User: What surface of epididymal-specific lipocalin-6 does this 64-residue minibinder cover?

Expert: The site is a patch of beta strands with neighbouring loops and a short helix. Every structure and binding outcome here is a computational prediction, not a measurement.

User: The target sequence is: MGGLLLAALLALVAVPRAQAMWLGRLDPKQLLGPWYVLAVASREKSFAVEKDMKNVAGVVVTLTPENNLRLLSSQHGLQGCSQSVTELLKRNSGWVFENPSIGVLELRVLATNFRDYAIIFTQLEFGDEPFNTVELYSRREAASQEAMGLFTKWSRGLGFLSQQQAQLQKDLTCAHKILS

The starting binder is: LFRIYNQMKDKFRRMKKKVREAAAAGDGAEAARLLRKAEKFAPRLKKFADFMGLDDDDDFDLFQ

Co-folded model of the target and the binder:
Amino acid sequence: MGGLLLAALLALVAVPRAQAMWLGRLDPKQLLGPWYVLAVASREKSFAVEKDMKNVAGVVVTLTPENNLRLLSSQHGLQGCSQSVTELLKRNSGWVFENPSIGVLELRVLATNFRDYAIIFTQLEFGDEPFNTVELYSRREAASQEAMGLFTKWSRGLGFLSQQQAQLQKDLTCAHKILS
Amino acid sequence: LFRIYNQMKDKFRRMKKKVREAAAAGDGAEAARLLRKAEKFAPRLKKFADFMGLDDDDDFDLFQ
């Protein structure tokens, strides 16, 4: 049921089916290198209240020798900046990791022009409750109008309300720990 | 992925708040029911944090 709903939602947004198939076959080298996370759509109930206090994050994407995607991120945590490392296995339709104790984690690139932005959808199916988010990755500290427009359109098409979306506050301290 | 983790932490924090509210209202049966839900959720959150390489053990404490 969850997988069919996601596929139906992707088919209902303004992304042609042929283009969606092409995006599932993206060369992982298009994602390598530095990214700022400038905008987020989230379904957590506290997001509408807390979103104005959330800050820009940094992500560095690399490939492991096994051709898995490795994400090093830096964001504001409880006592300063917090870094995390995640490794995702490449699958035909995206980057998918399965672990019975944490569920099925999937990362998909919804749209990118490879040199400026990427619109990233991440979903964790965990028991009967999915967690998901849309993020705007940008090579630059400020999003282009094209990138913001696509972020907004995809987020709306996936059912995120305007109060579930935020441009992150421009405190670059933690992003710059790993980006510059 | 960090944003997914934040959603999970937010849910856990709200579960803890509901337990405290039920206990303060004197509804021990409801507090116990909600506590069992939080106890089942906490190890899953810890496993996700471990998957990401995060050291956030204080966030998983039911009694904070």
């Amino acid at each position: 049921m969850g997988g069919l709903l996601l596929a139906a939602l992707l088919a209902l947004v303004a992304v042609p089916r042929a283009q969606a198939m092409w995006l599932g076959r993206l060369d992982p080298k298009q994602l390598l290198g530095p990214w700022y996370v400038l905008a987020v759509a989230s379904r957590e109930k506290s997001f509408a209240v807390e979103k104005d206090m959330k800050n820009v994050a940094g992500v560095v994407v690399t490939l492991t020798p096994e051709n898995n995607l490795r994400l090093l991120s830096s964001q504001h945590g409880l006592q300063g900046c917090s870094q995390s490392v995640t490794e995702l296995l490449k699958r035909n339709s995206g980057w998918v990791f399965e672990n019975p104790s944490i569920g099925v984690l999937e990362l998909r690139v919804l749209a990118t022009n490879f040199r400026d932005y990427a619109i990233i959808f991440t979903q964790l199916e965990f028991g009967d409750e999915p967690f998901n988010t849309v993020e705007l990755y940008s090579r630059r500290e400020a999003a282009s109008q094209e990138a913001m427009g696509l972020f907004t359109k995809w987020s709306r098409g996936l059912g995120f309300l305007s109060q579930q979306q935020a441009q992150l506050q421009k405190d670059l301290t933690c992003a710059h720990k790993i980006l510059s | 992925l960090f944003r997914i983790y934040n959603q999970m932490k937010d849910k856990f924090r709200r579960m803890k708040k509901k337990v405290r509210e039920a206990a303060a209202a004197g509804d021990g049966a409801e507090a116990a029911r909600l506590l069992r839900k939080a106890e089942k959720f906490a190890p899953r959150l810890k496993k996700f944090a471990d998957f990401m390489g995060l050291d956030d053990d204080d966030d998983f404490d039911l009694f904070q």

The first step is R3E/K11Y, in the binder's first helix. Does it attach better?

Expert: The start has no reliable pose, so the old residues have no contacts to cite. Yes, it is predicted to attach better, and becomes the parent, the best design so far. E3 lies against target V40, S42 and T133 and hydrogen-bonds to S42, despite the like-charged E44 nearby. Y11 rests on target E129 and F131. Either substitution could be responsible.

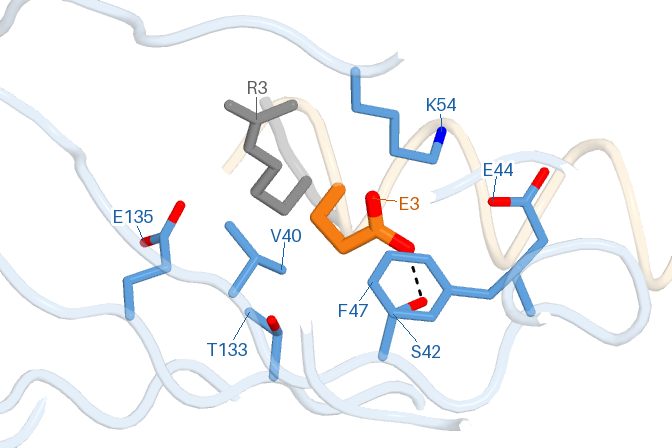
R3E near target V40, S42 and T133, with the old side chain gray, the new one orange and target residues blue. Dashes in these pictures mark polar contacts in a single prediction; some don't hold up in repeat predictions, and the text doesn't count them.

User: Would swapping the parent for E3K/I4H be an improvement?

Expert: E3 holds that bond to target S42, while I4 sits among target T122, L124, F131, N132 and T133. No, it is a large predicted setback, with no dependable pose. Reversing the charge or putting polar histidine in a greasy pocket could each explain it.

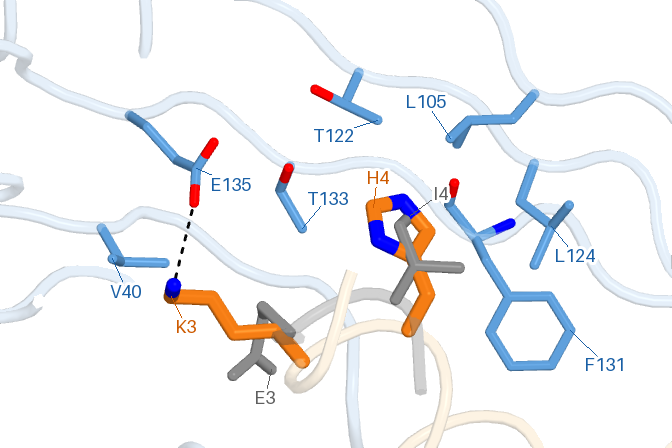
E3K/I4H with target V40, L124, F131 and T133.

User: How does F2S/I4V/R44L change binding?

Expert: F2 touches target Q75, I4 fills its pocket, and R44, in the binder's second helix, meets target S101 and F126. Predicted binding erodes, and the pose becomes uncertain. Smaller side chains at 2 and 4 may cover too little surface, but none of the substitutions is tested alone.

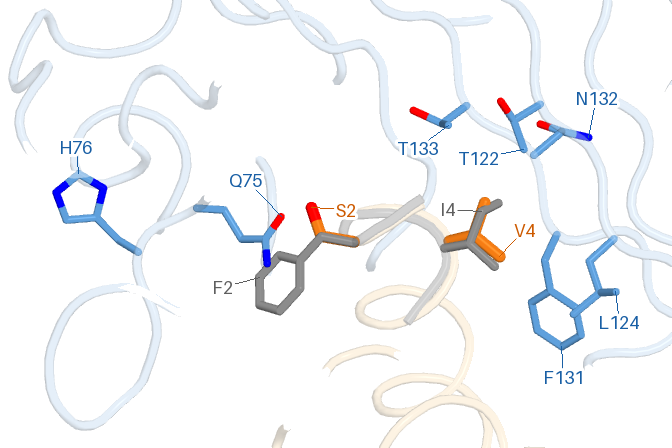
F2S and I4V with target Q75, L124 and F131.

User: Does the binder hold on better with F2W/E3R/F41I?

Expert: F2 and E3 sit as before, and second-helix F41 leans on target F126 and F131. No, it is modelled to hold less well, without a trustworthy pose. Losing the glutamate or the aromatic packing might hurt, as might tryptophan's bulk.

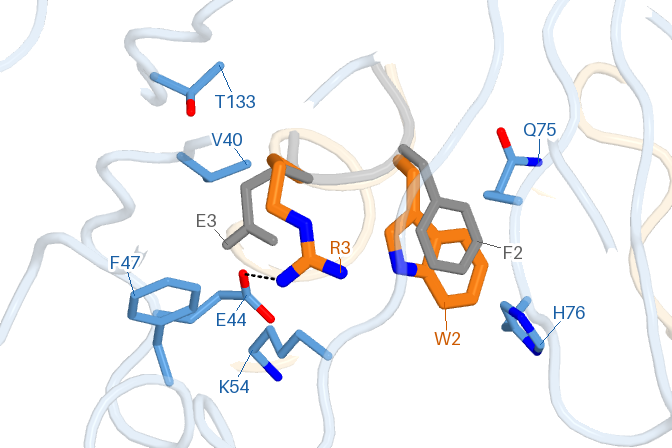
F2W and E3R with target V40, E44 and Q75.

User: Would D59R improve on the parent?

Expert: D59, in the binder's tail loop, has no lasting target contact. Yes, it is a large predicted improvement and the new parent. R59 has no lasting contact either, but binder F2 gains target S73, S82 and S84, while binder F51 leaves target I102. The effect looks indirect, perhaps through less repulsion within the aspartate-rich tail.

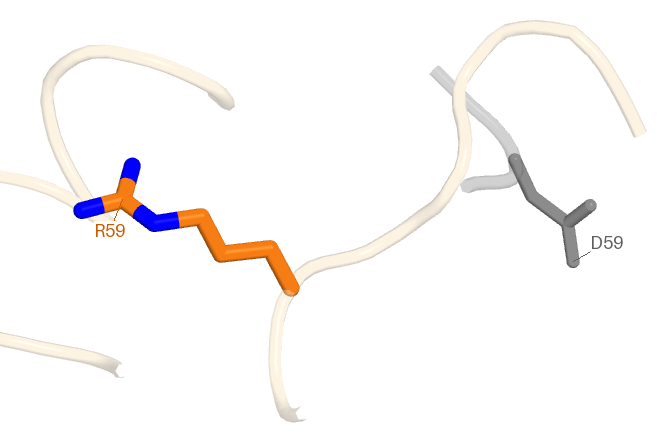
D59R, with the old binder laid onto the new pose and no target residue near enough to draw.

User: What does Q7V do to binding?

Expert: First-helix Q7 touches target R43, E44 and F131 and hydrogen-bonds to the backbone of N132. Predicted binding falls sharply, and no firm pose remains. Valine is short, cannot make that bond and suits helices less well, so glutamine's reach and polar tip probably matter.

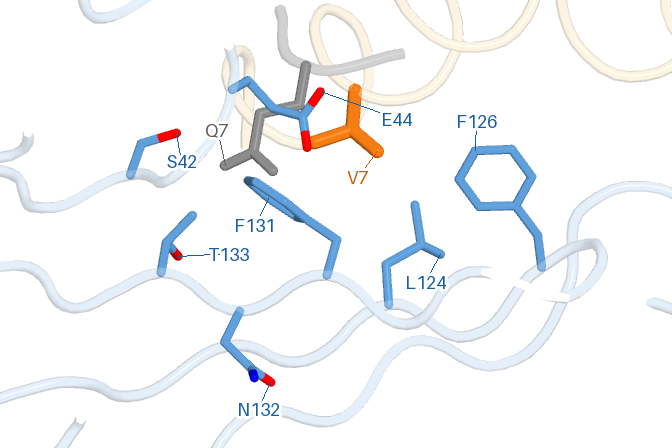
Q7V with target E44, F131 and N132.

User: Does reverting with Y11K make it attach better?

Expert: Y11 rests on target E129 and F131. No, it is predicted to attach about as before, so Y11 stays. Lysine still reaches F131, suggesting the ring is dispensable in this parent. That hints that E3 mattered more in the first step, though the background has changed.

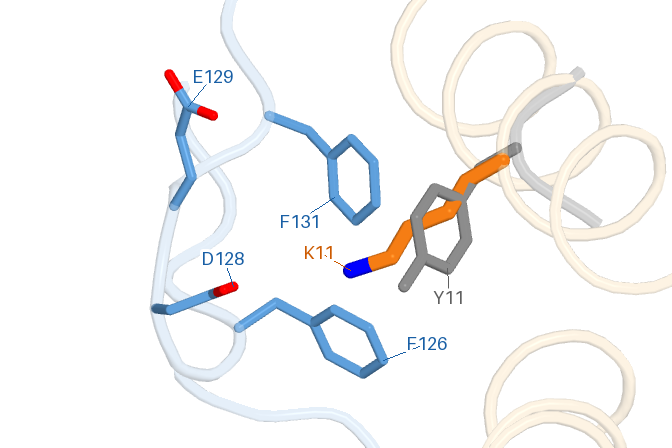
Y11K with target E129 and F131.

User: Would trading the parent for L1M be a gain?

Expert: L1, at the binder's tip, contacts target T86 and L105. Yes, it is a predicted gain and is carried forward. M1 keeps those and adds target L88 and T122, while binder F51 also picks up L88. The longer, flexible side chain probably fills this hydrophobic patch more fully.

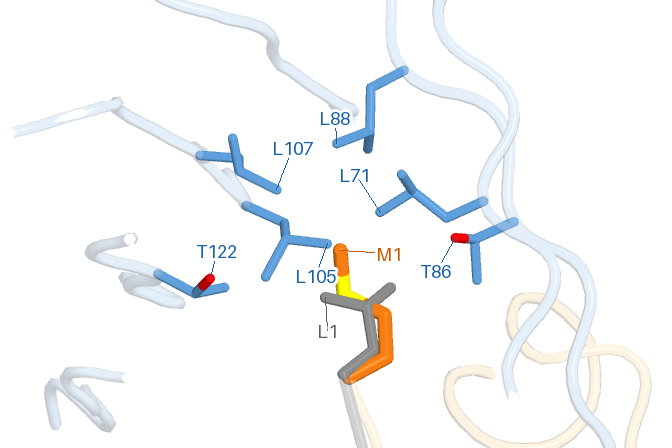
L1M with target T86, L88, L105 and T122.

User: How does Y11F/R14Q/G53K affect binding?

Expert: Y11 lies on target E129 and F131, first-helix R14 touches target K45, and loop residue G53 grazes target Q83 and V85. Computed binding is essentially unchanged, and the parent stands. The new residues keep those contacts, with K53 also brushing target E87. The tyrosine hydroxyl seems unnecessary.

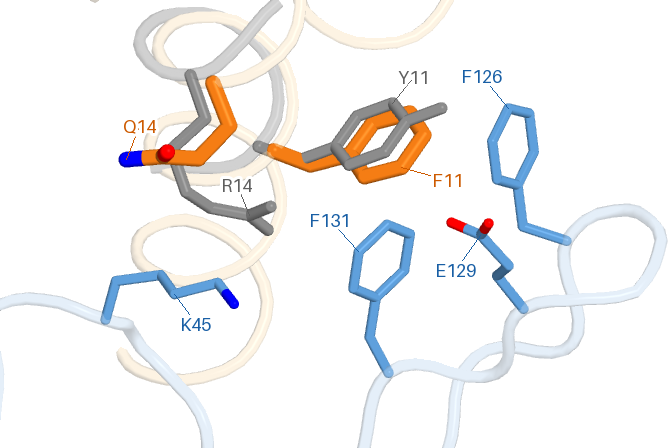
Y11F and R14Q with target K45, E129 and F131.

User: Does it attach better after D10E/P43E/R44A?

Expert: First-helix D10 touches target E44, a like charge, and K45, whose backbone it hydrogen-bonds. In the second helix, P43 has no stable contact, and R44 now lies on target I102 and F126. Yes, it is predicted to attach better, and becomes the parent.

E10 touches target E44 and S46, E43 skims target S101, and A44 keeps the arginine's partners. Binder R14 leaves target K45 for a salt bridge with target E44, and binder Q7 leaves target R43 and hydrogen-bonds to S42. These links may help, as may removing a helix proline, but the credit cannot be divided.

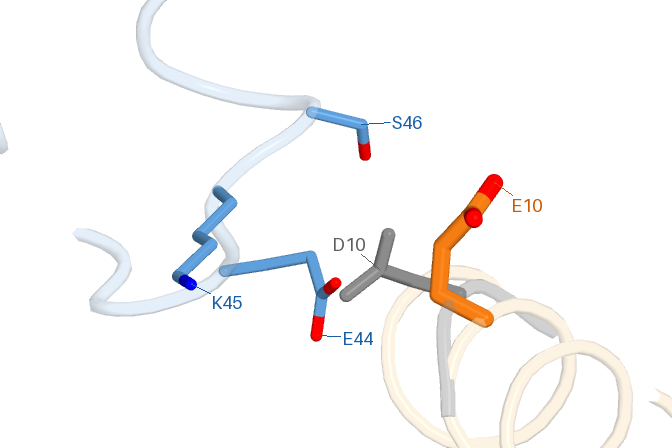
D10E with target E44, K45 and S46.

User: Would A49E be an upgrade?

Expert: Second-helix A49 makes no consistent target contact. No, it is a lateral change in the prediction and is not kept. E49 also stays clear, which likely explains the tolerance. Binder E43 gains a hydrogen bond to target S101 and binder I4 reaches target L105, without evident benefit.

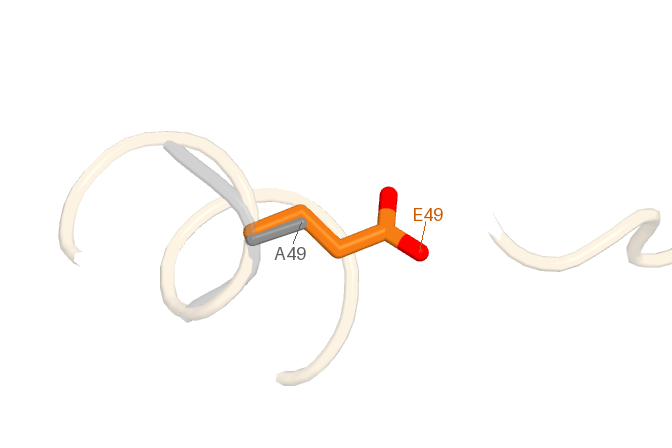
A49E, with no target residue near enough to draw.

User: What is the effect of F51W?

Expert: Second-helix F51 nestles against target T86, L88, F97 and L105. Predicted binding stays level, so F51 remains. Tryptophan keeps those partners and hydrogen-bonds to the backbone of target E87, while binder K47 bonds to target S101. Either ring seems to cover the patch adequately.

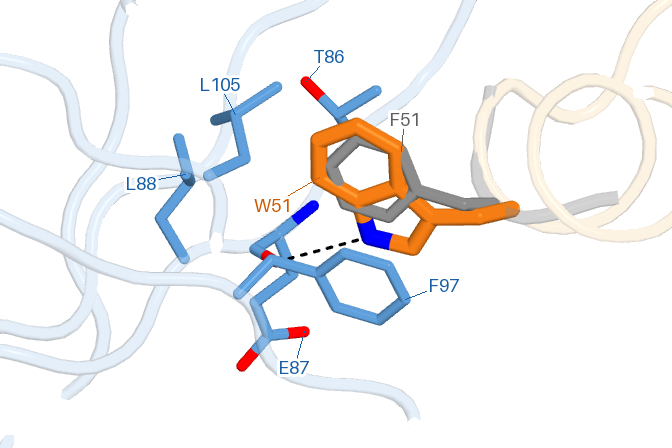
F51W with target T86, E87, L88, F97 and L105.

User: Does Q7R/M52Y/L54I attach better?

Expert: Q7 hydrogen-bonds to target S42 and the N132 backbone. Second-helix M52 lies on target S84 and T86, its backbone bonding to S84 and V85, and loop residue L54 just reaches target Q83 and S84. No, it is predicted to attach far less well, with no credible pose. Losing Q7 is a plausible cause, given Q7V, but tyrosine could also disturb the backbone bonds.

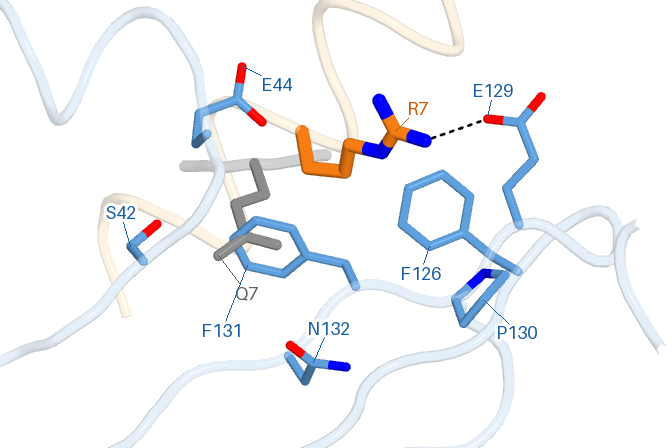
Q7R with target S42, E44, F131 and N132.

User: Would switching to E10N help?

Expert: E10 touches target S46 and the like-charged E44. No, it is predicted to be a sideways move, and E10 stays. Asparagine hydrogen-bonds to target E44 but loses S46. The charge repulsion may cost little, or the changes may cancel.

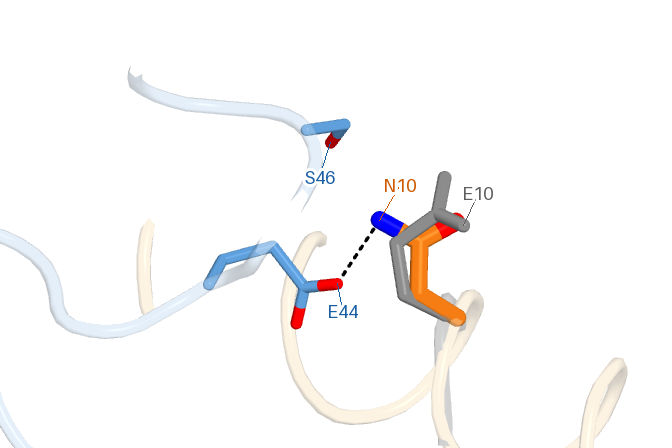
E10N with target E44 and S46.

User: How does E3S/E10R/F51E alter binding?

Expert: E3 bonds to target S42 and touches T133, E10 sits by target E44 and S46, and F51 covers the patch around target L88 and F97. Predicted binding drops steeply, leaving no reliable pose. A charge on that hydrophobic patch is a likely cause, though the other substitutions may contribute.

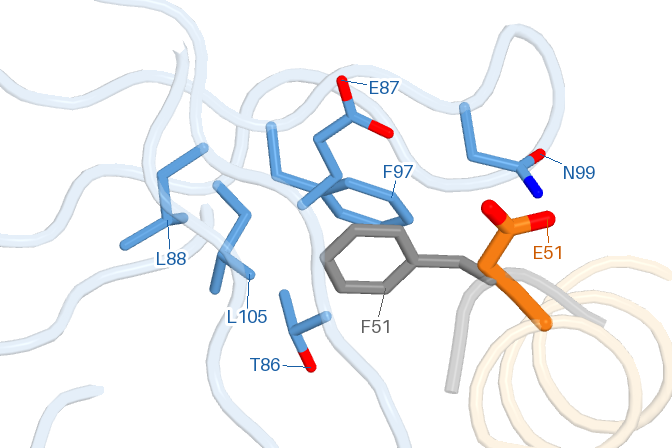
F51E with target T86, L88, F97 and L105.

User: Which design is best overall, and what does this target want?

Expert: The best carries L1M/R3E/D10E/K11Y/P43E/R44A/D59R. It is predicted to bind far better than the start, with a confident interface.

Its sequence is: MFEIYNQMKEYFRRMKKKVREAAAAGDGAEAARLLRKAEKFAEALKKFADFMGLDDDDRFDLFQ

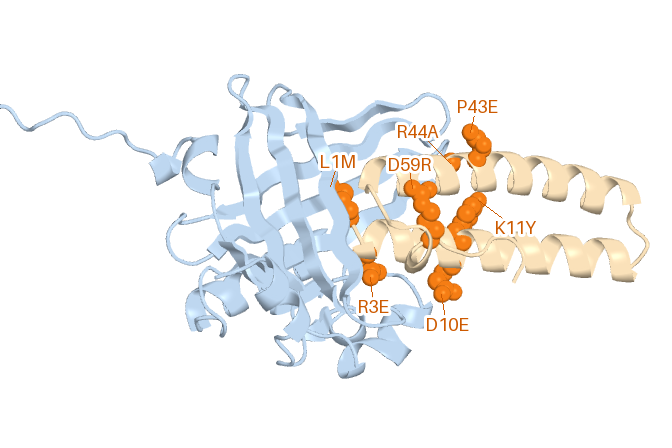
The final complex, with the target pale blue, the binder pale orange and side chains that differ from the start as orange spheres.

The predictions favor hydrophobic side chains across the strands: methionine at binder position 1 and an aromatic ring at 51 by target L88 and L105, with I4, M8, F41 and F48 around target L124 and F131. Binder F2 and M52 cover the area around target S84.

At the polar edge, they favor Q7 bonding to target S42 and N132, and E3 bonding to S42, with binder R14 pairing with target E44. In the tail, arginine is preferred to aspartate at 59. Binder positions 10, 11 and 49 tolerate some variety.

The clearest thing to avoid is replacing Q7 with a short hydrophobic residue. Replacing E3, shrinking I4 or making it polar, and putting a charge at 51 also look risky, though those are only seen alongside other substitutions.